User: The target is the nucleoside deoxyribosyltransferase of Mycobacterium virus Wildcat.

Target sequence: MVVYMKTYIAGPMSGIPEYNHPAFNAMAKRLRDVGIDVLNPAEIDAADPHDMPVQPWEFYLRRDLELVAREVDRMVMLPGWRESKGARLEHHVGKALKMEIVYPSRFEEWFEEQQKKAYQYA

Starting nanobody, numbered sequentially: QVQLQESGGGLVQPGGSLRLSCAASGSTISNNFVGWYRQAPGKQREPVAISLSATTALYAEPVKGRFTISRDNAQNKVYLQMNSLKPEDTAVYYCWLFSISSNEASWGQGTQVTVSS

Structure prediction before any mutation:
Amino acid sequence: MVVYMKTYIAGPMSGIPEYNHPAFNAMAKRLRDVGIDVLNPAEIDAADPHDMPVQPWEFYLRRDLELVAREVDRMVMLPGWRESKGARLEHHVGKALKMEIVYPSRFEEWFEEQQKKAYQYA
Amino acid sequence: QVQLQESGGGLVQPGGSLRLSCAASGSTISNNFVGWYRQAPGKQREPVAISLSATTALYAEPVKGRFTISRDNAQNKVYLQMNSLKPEDTAVYYCWLFSISSNEASWGQGTQVTVSS
Repeated sequence: MVVYMKTYIAGPMSGIPEYNHPAFNAMAKRLRDVGIDVLNPAEIDAADPHDMPVQPWEFYLRRDLELVAREVDRMVMLPGWRESKGARLEHHVGKALKMEIVYPSRFEEWFEEQQKKAYQYA
Repeated sequence: QVQLQESGGGLVQPGGSLRLSCAASGSTISNNFVGWYRQAPGKQREPVAISLSATTALYAEPVKGRFTISRDNAQNKVYLQMNSLKPEDTAVYYCWLFSISSNEASWGQGTQVTVSS
């Protein structure tokens, strides 16, 4: 059975240089390189027009939680996610919805598994 | 350079429907964010519908359930189907493309939508 899974990247942004976008974008590339469909919040944030009014944190949280709850099948947690209020909220939703959740300790093994799947469909 | 051309705006009665179209050139829509913003008189420009991929979109709360964004990757076009239109939907609607690879936005010139009896 071929299952197409949309994968969301969760992790800390606040208090990290460039809002940790390089780490999010690097993970998005790594996932896409093995054929995985990715929702990357760093790309969504970067797309906001510079001249739009700054919104409260709850506005961005509602946007992201709606995507997670409605569109996401799998979540990849970046290092440091446990210290991020937003990432912990997203993680809680992912667990409640029984998503596949990939933690940093499993990245090497998990990506090897995904690479094998990609070759099986080549 | 990316160019975006909107069409399909006009006058319509409350409860009516319109379909906006946006033709893109100079970049493909398939790997980028595309969507629609609007600006009503005396107000700031606001997002309406943003297509993040072929299967995922975000909608502003006032338009959920009434508006649908879609893509035609073969024709490099994006559409906004607007149903159950209300006078408060009256605005200039702008097509928007965000290039993920270059981190740059492009805008169309806008198309007027007027909902009035």

Advisor: Every structure and binding outcome here comes from prediction, not measurement.

User: If you tried F98Y+N103K in the binder, what outcome would you anticipate?

Advisor: A large predicted improvement. The starting design has no reliable placement, but this variant settles onto the target, with CDR3's Tyr98 against target Ala46 and Ala47. Lys103 finds no stable partner, so the tyrosine is the likelier contributor, though neither is tested alone. Both mutations carry forward.

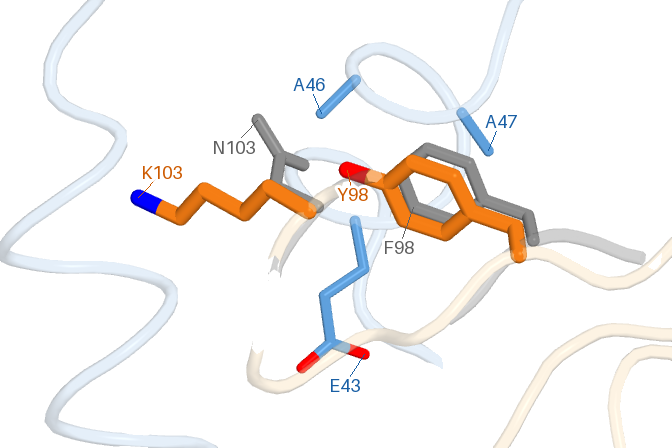
F98Y+N103K near target Glu43, Ala46 and Ala47, with old side chains gray, new ones orange and target residues blue. The close-ups each come from a single predicted structure, whose polar contacts are dashed; only those that persist from model to model count as bonds in the text.

User: Is it true that L58G+Y98W would leave binding unaffected?

Advisor: No, predicted binding drops sharply, and the variant cannot be placed reliably. Glycine removes the CDR2 side chain that rests on target Arg63 and Leu67, while tryptophan may be too bulky beside target Ala46 and Ala47.

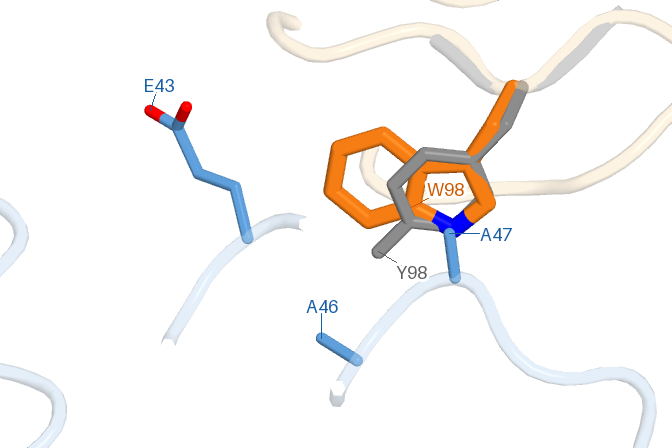
Y98W overlaid on the earlier pose, near target Glu43, Ala46 and Ala47.

User: Rate L52F+S53G+L58A as positive, negative or null for affinity.

Advisor: Strongly negative, by prediction. The binder adopts another pose. In CDR2, Leu52 lies against target Ile44 and Leu67, whereas Phe52 meets Asp48, Pro49, Phe59 and Arg63. Gly53 and Ala58 only graze the target. Enlarging one leucine and shrinking the other probably spoils their fit around target Leu67.

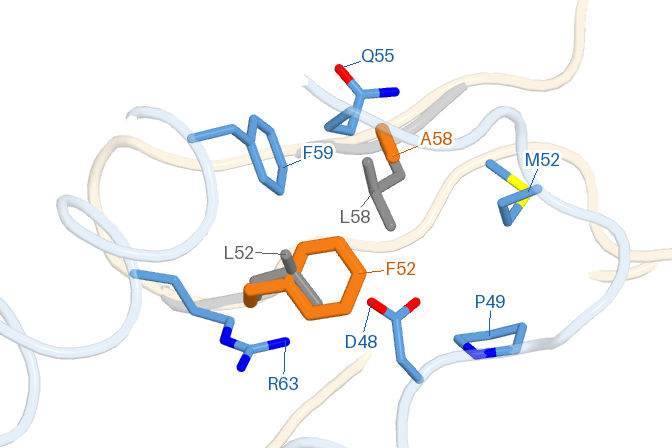
L52F and L58A, with the old binder overlaid on the new pose, near target Asp48, Pro49, Phe59 and Arg63.

User: What would you expect from L58W+I100N?

Advisor: A steep predicted decline, with no dependable pose. Tryptophan may crowd target Arg63 and Leu67, and asparagine puts a polar group where CDR3's Ile100 leans on target Glu43.

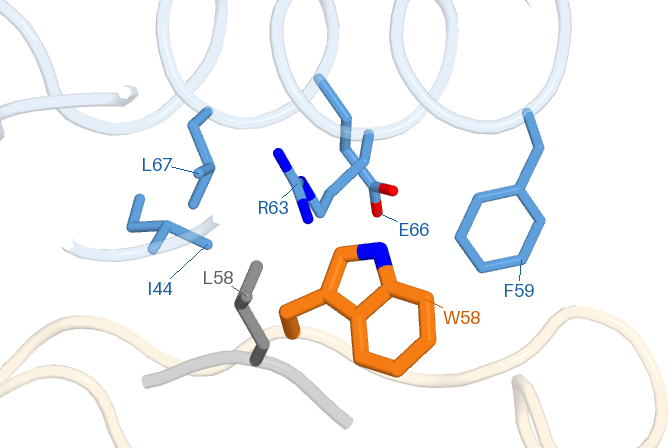
L58W near target Ile44, Phe59, Arg63 and Leu67.

User: Would F33H+S53P leave binding unchanged?

Advisor: No, modelled binding falls heavily and the placement becomes uncertain. Phe33 in CDR1 covers target Glu43, Ile44 and Ala47, a patch that may suit the more polar histidine poorly. Ser53 has no lasting contact, but proline could distort CDR2.

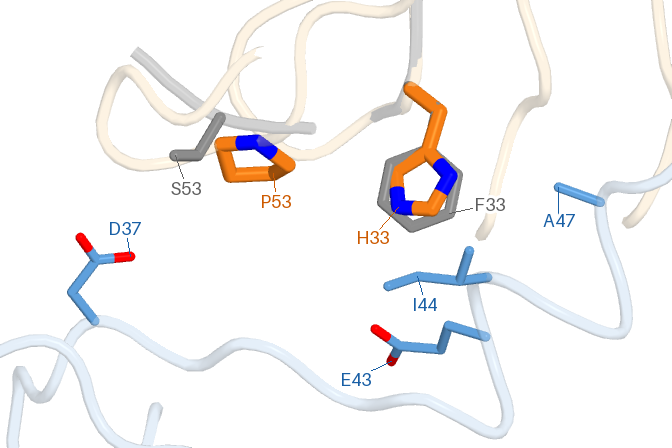
F33H+S53P overlaid on the earlier pose, near target Asp37, Glu43, Ile44 and Ala47.

User: How would you rate F33L+T56P+I100L?

Advisor: Negative, most likely. The predicted pose changes: Leu33 moves to target Leu67, and Leu100 leaves target Glu43 for faint contacts elsewhere. In CDR2, Pro56 loses threonine's contacts with target Leu39 and Glu71. Hydrophobicity alone does not seem to preserve the fit.

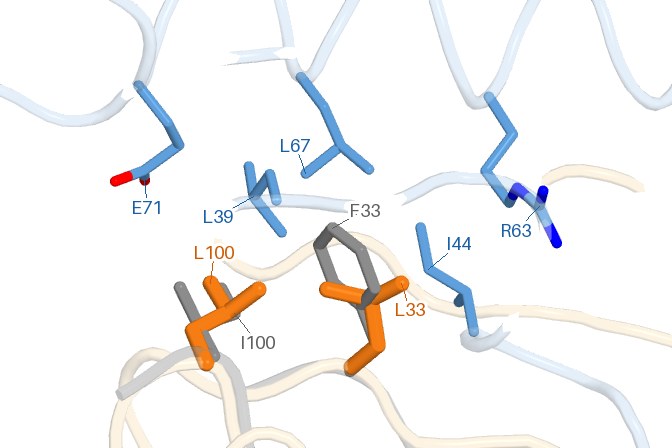
F33L and I100L, with the old binder overlaid on the new pose, near target Leu39, Ile44, Leu67 and Glu71.

User: What do you anticipate for L52V+T55P+L58Y?

Advisor: A large computed decline, leaving no trustworthy pose. Both CDR2 leucines beside target Leu67 change size, and proline lacks the hydroxyl of Thr55, which hydrogen-bonds to target Lys6. Any of these could be responsible.

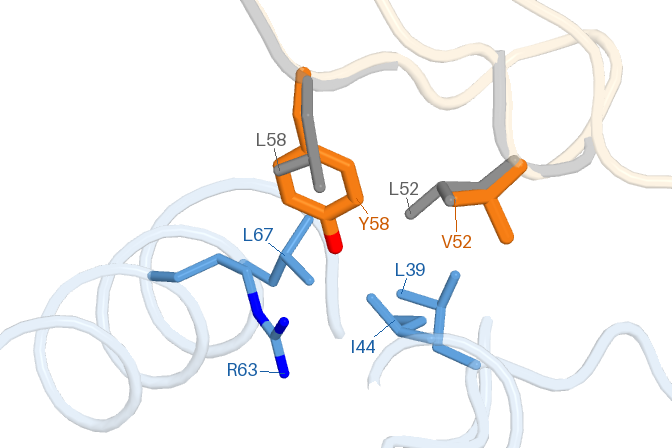
L58Y and L52V overlaid on the earlier pose, near target Leu39, Ile44, Arg63 and Leu67.

User: Is binding indifferent to F33N+T55W+Y98M?

Advisor: No, it is predicted to drop steeply, and no clear pose emerges. The variant removes both aromatic rings beside target Ala47 and puts a bulky tryptophan where Thr55 bonds to target Lys6.

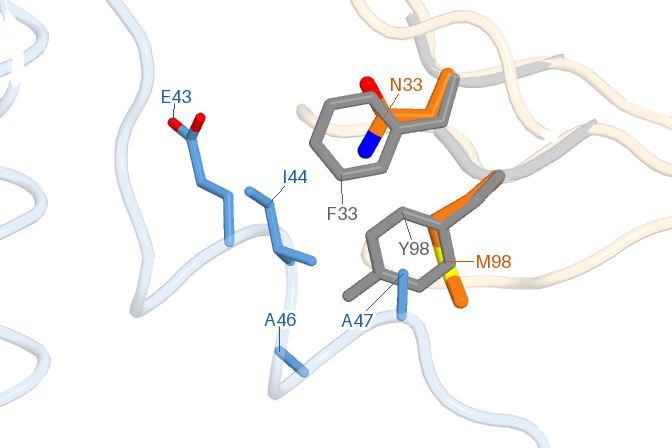
F33N and Y98M overlaid on the earlier pose, near target Glu43, Ile44, Ala46 and Ala47.

User: Is S53D+A105R positive, negative or null?

Advisor: Positive, by prediction. Neither original residue has a consistent partner. Now Asp53 forms a salt bridge with target Lys6, while CDR3's Arg105 hydrogen-bonds to the backbone of target Ala46, Ala47 and Asp48 and rests against Pro49. Arginine's broad guanidinium group is well suited to exposed backbone carbonyls. Either mutation could drive the gain, and both join the best design so far.

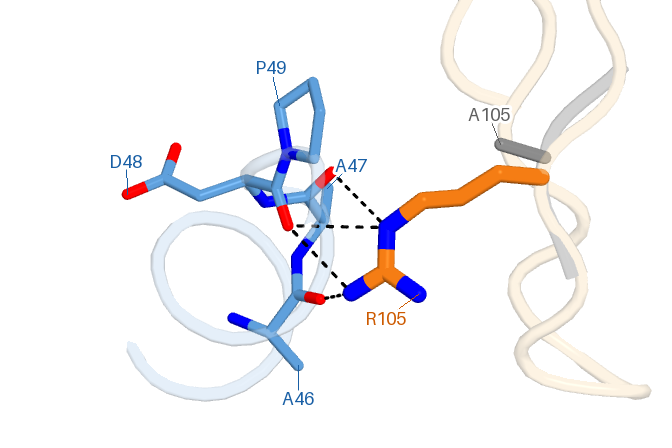
A105R near target Ala46, Ala47, Asp48 and Pro49.

User: What outcome would you expect with L58I+R105L?

Advisor: A major predicted decline, without a reliable placement. Leucine's side chain cannot make Arg105's hydrogen bonds to the target backbone, and isoleucine's earlier branching may fit target Arg63 and Leu67 less well.

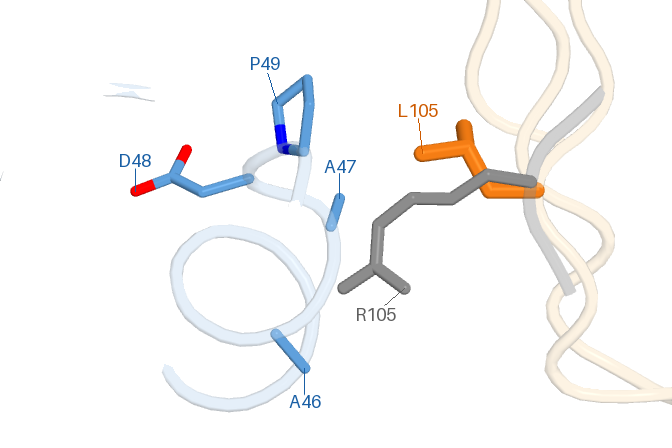
R105L overlaid on the earlier pose, near target Ala46, Ala47, Asp48 and Pro49.

User: Is it true that D53Q+T56E would make no difference?

Advisor: No, predicted binding falls sharply. Gln53 gives up the salt bridge to target Lys6 and only brushes the surface. Glu56 replaces Thr56's hydrogen bond to that lysine with a salt bridge, but sits close to target Glu71, where like charges probably repel. A new hydrogen bond from the binder's Ala57 backbone to target Arg70 does not compensate.

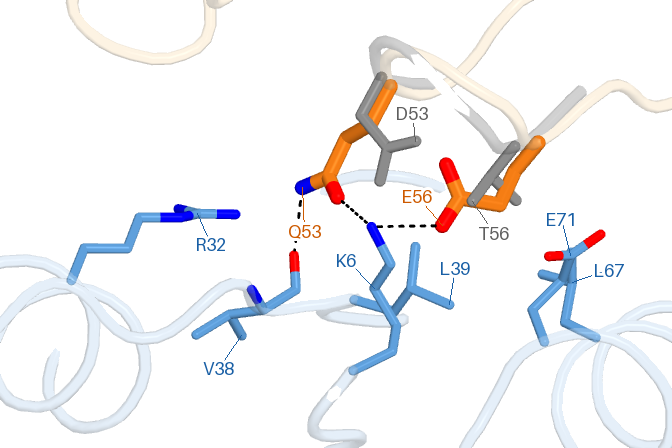
D53Q+T56E near target Lys6, Arg32, Leu39 and Glu71.

User: Rate L52I+D53N for affinity.

Advisor: Strongly negative, most likely. In the best design so far, Leu52 reaches target Leu39, Ile44 and Leu67, but Ile52 keeps only Ile44. Asn53 trades the salt bridge to target Lys6 for a hydrogen bond to target Asp37. These modest changes in shape and charge apparently cost a great deal together.

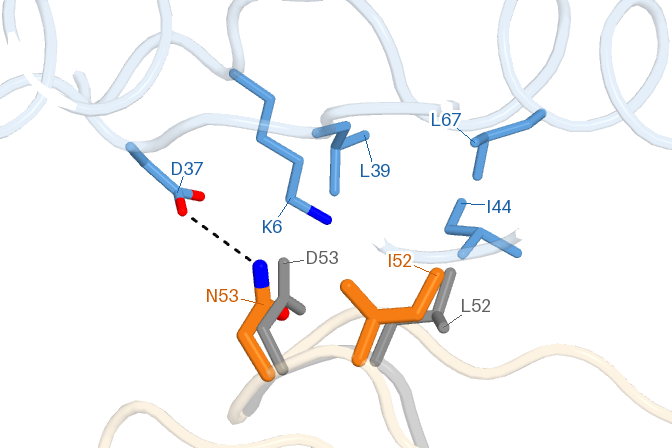
L52I+D53N near target Lys6, Asp37, Leu39, Ile44 and Leu67.

User: What would you anticipate from Y98L+I100V+R105P?

Advisor: A severe predicted decline, with the pose unresolved. CDR3 loses its ring against target Ala46 and Ala47, some bulk against target Glu43, and arginine's hydrogen bonds. Proline may also reshape the loop.

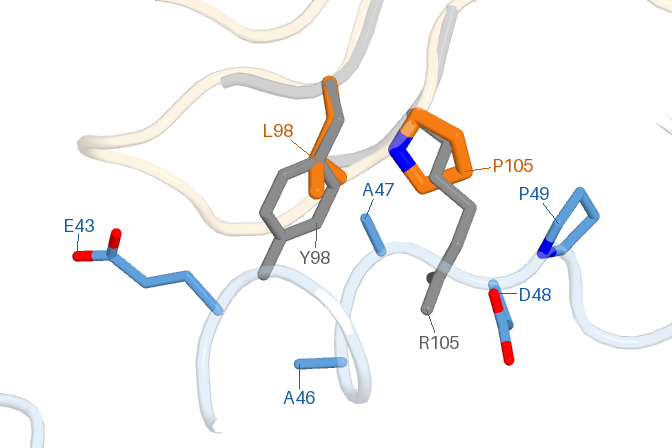
R105P and Y98L overlaid on the earlier pose, near target Glu43, Ala46, Ala47 and Pro49.

User: Would binding be unaffected by T56V+Y98R+I100T?

Advisor: No, computed binding drops greatly and no convincing pose remains. Valine removes the hydroxyl near target Lys6, arginine brings a charge to the target's nonpolar Ala46 and Ala47, and threonine offers less surface to target Glu43. Their effects cannot be separated.

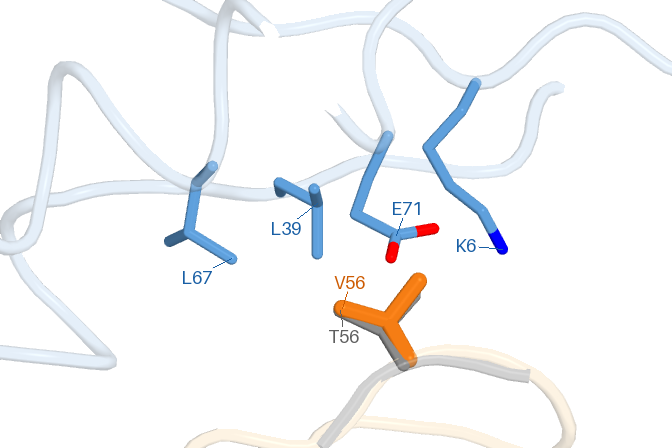
T56V near target Lys6, Leu39, Leu67 and Glu71.

User: How does F33L+T56S+R105S rate?

Advisor: Strongly negative in the prediction, with no settled placement. Ser56 keeps a hydroxyl, but Leu33 lacks the flat ring that covers target Ile44, and Ser105 is probably too short to reach the target backbone.

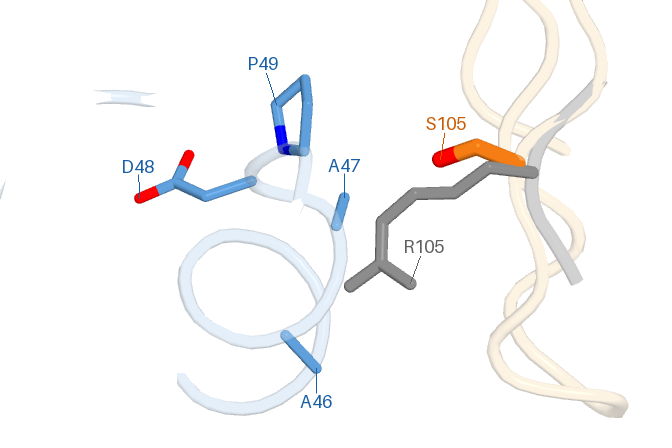
R105S overlaid on the earlier pose, near target Ala46, Ala47, Asp48 and Pro49.

User: If you tried L52D+R105K, what would you expect?

Advisor: A large predicted decline, and the pose is lost. Aspartate brings a charge to the hydrophobic patch of target Leu39, Ile44 and Leu67. Lysine keeps arginine's charge but may not span the same backbone groups.

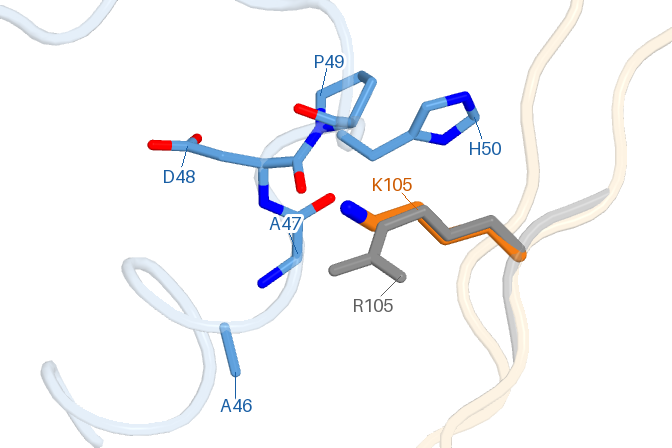
R105K overlaid on the earlier pose, near target Ala46 through His50.

User: Is it true that F33M+T56V would leave binding as it is?

Advisor: No, predicted binding drops. Met33 touches the same target residues as phenylalanine, perhaps less snugly. Val56 stays against target Lys6 and Glu71 but loses the hydrogen bond and the Leu39 contact. The binder's Arg45 gains a salt bridge to target Asp51 and its Trp107 meets target His50, while Arg105 loses its bond to target Ala47. The contacts do not single out a cause.

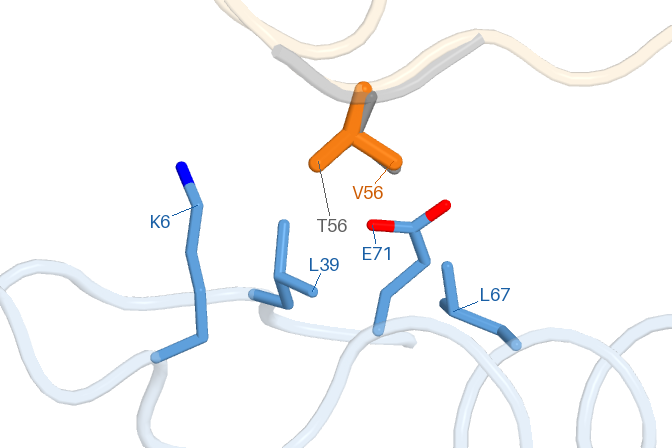
T56V near target Lys6, Leu39, Leu67 and Glu71.

User: Rate T56A+S99I+K103N as positive, negative or null.

Advisor: Positive, most likely, and this becomes the best design so far. Ala56 gives up the hydrogen bond to target Lys6 yet stays against target Leu39 and Glu71, and the binder's Thr55 gains a hydrogen bond to Glu71. A smaller neighbor may let it settle closer. Ile99, like serine before it, has no persistent contact, and the restored Asn103 just skims target Ala46. No mutation can be credited alone, but Thr56's hydroxyl and Lys103 both appear dispensable.

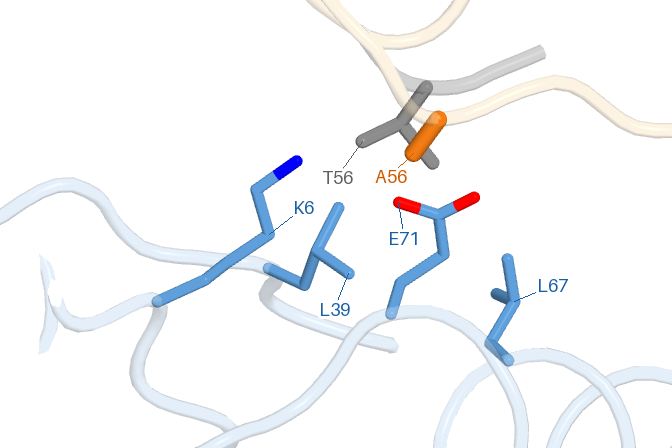
T56A near target Lys6, Leu39, Leu67 and Glu71.

User: What outcome would you anticipate for F33K+D53N?

Advisor: A steep predicted decline, with no reliable pose. Lysine replaces the ring over target Ile44 and Ala47 with a flexible, charged chain, and neutral asparagine cannot keep the salt bridge to target Lys6.

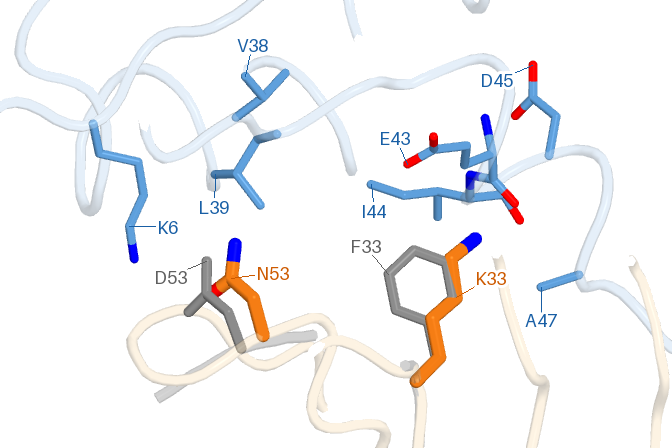
F33K+D53N overlaid on the earlier pose, near target Lys6, Glu43, Ile44 and Ala47.

User: Which design is best overall?

Advisor: The one carrying S53D+T56A+F98Y+S99I+A105R, whose interface is confidently modelled and whose predicted binding is far better than the starting design's.

Final sequence: QVQLQESGGGLVQPGGSLRLSCAASGSTISNNFVGWYRQAPGKQREPVAISLDATAALYAEPVKGRFTISRDNAQNKVYLQMNSLKPEDTAVYYCWLYIISSNERSWGQGTQVTVSS

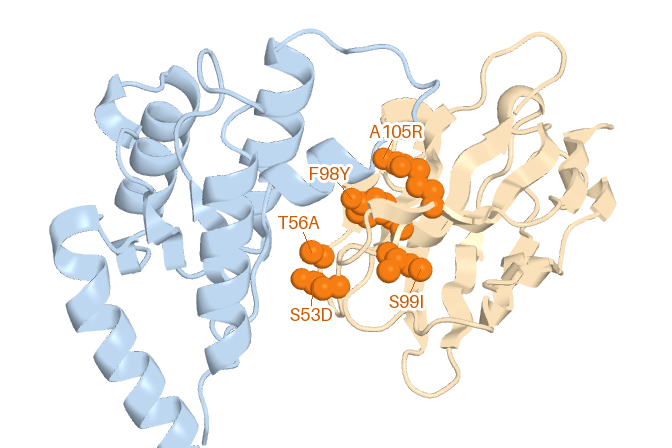
The final complex, with the target pale blue, the binder pale orange and side chains that differ from the start as orange spheres.

User: What does this target want from a binder?

Advisor: The predictions favor close-fitting nonpolar side chains against its helices. The binder's Phe33, Trp96, Tyr98 and Ile100 cover target Glu43, Ile44, Ala46 and Ala47, while its Leu52 and Leu58 flank target Leu67. From the framework, Tyr37 and Trp107 meet target Pro49, and Pro47 meets target Met52.

They also favor well-matched polar partners: Asp53 for target Lys6, Thr55 for target Lys6 and Glu71, Lys64 for target Glu66, and Arg105 for the target backbone from Ala46 to Asp48. A small, neutral residue suits binder position 56.

The predictions disfavor replacing the rings at binder positions 33 and 98, reshaping the leucines at 52 and 58, removing Asp53 or Arg105, putting proline in CDR2, or placing an acid beside target Glu71. Every variant combines mutations, so these preferences for individual positions remain inferences.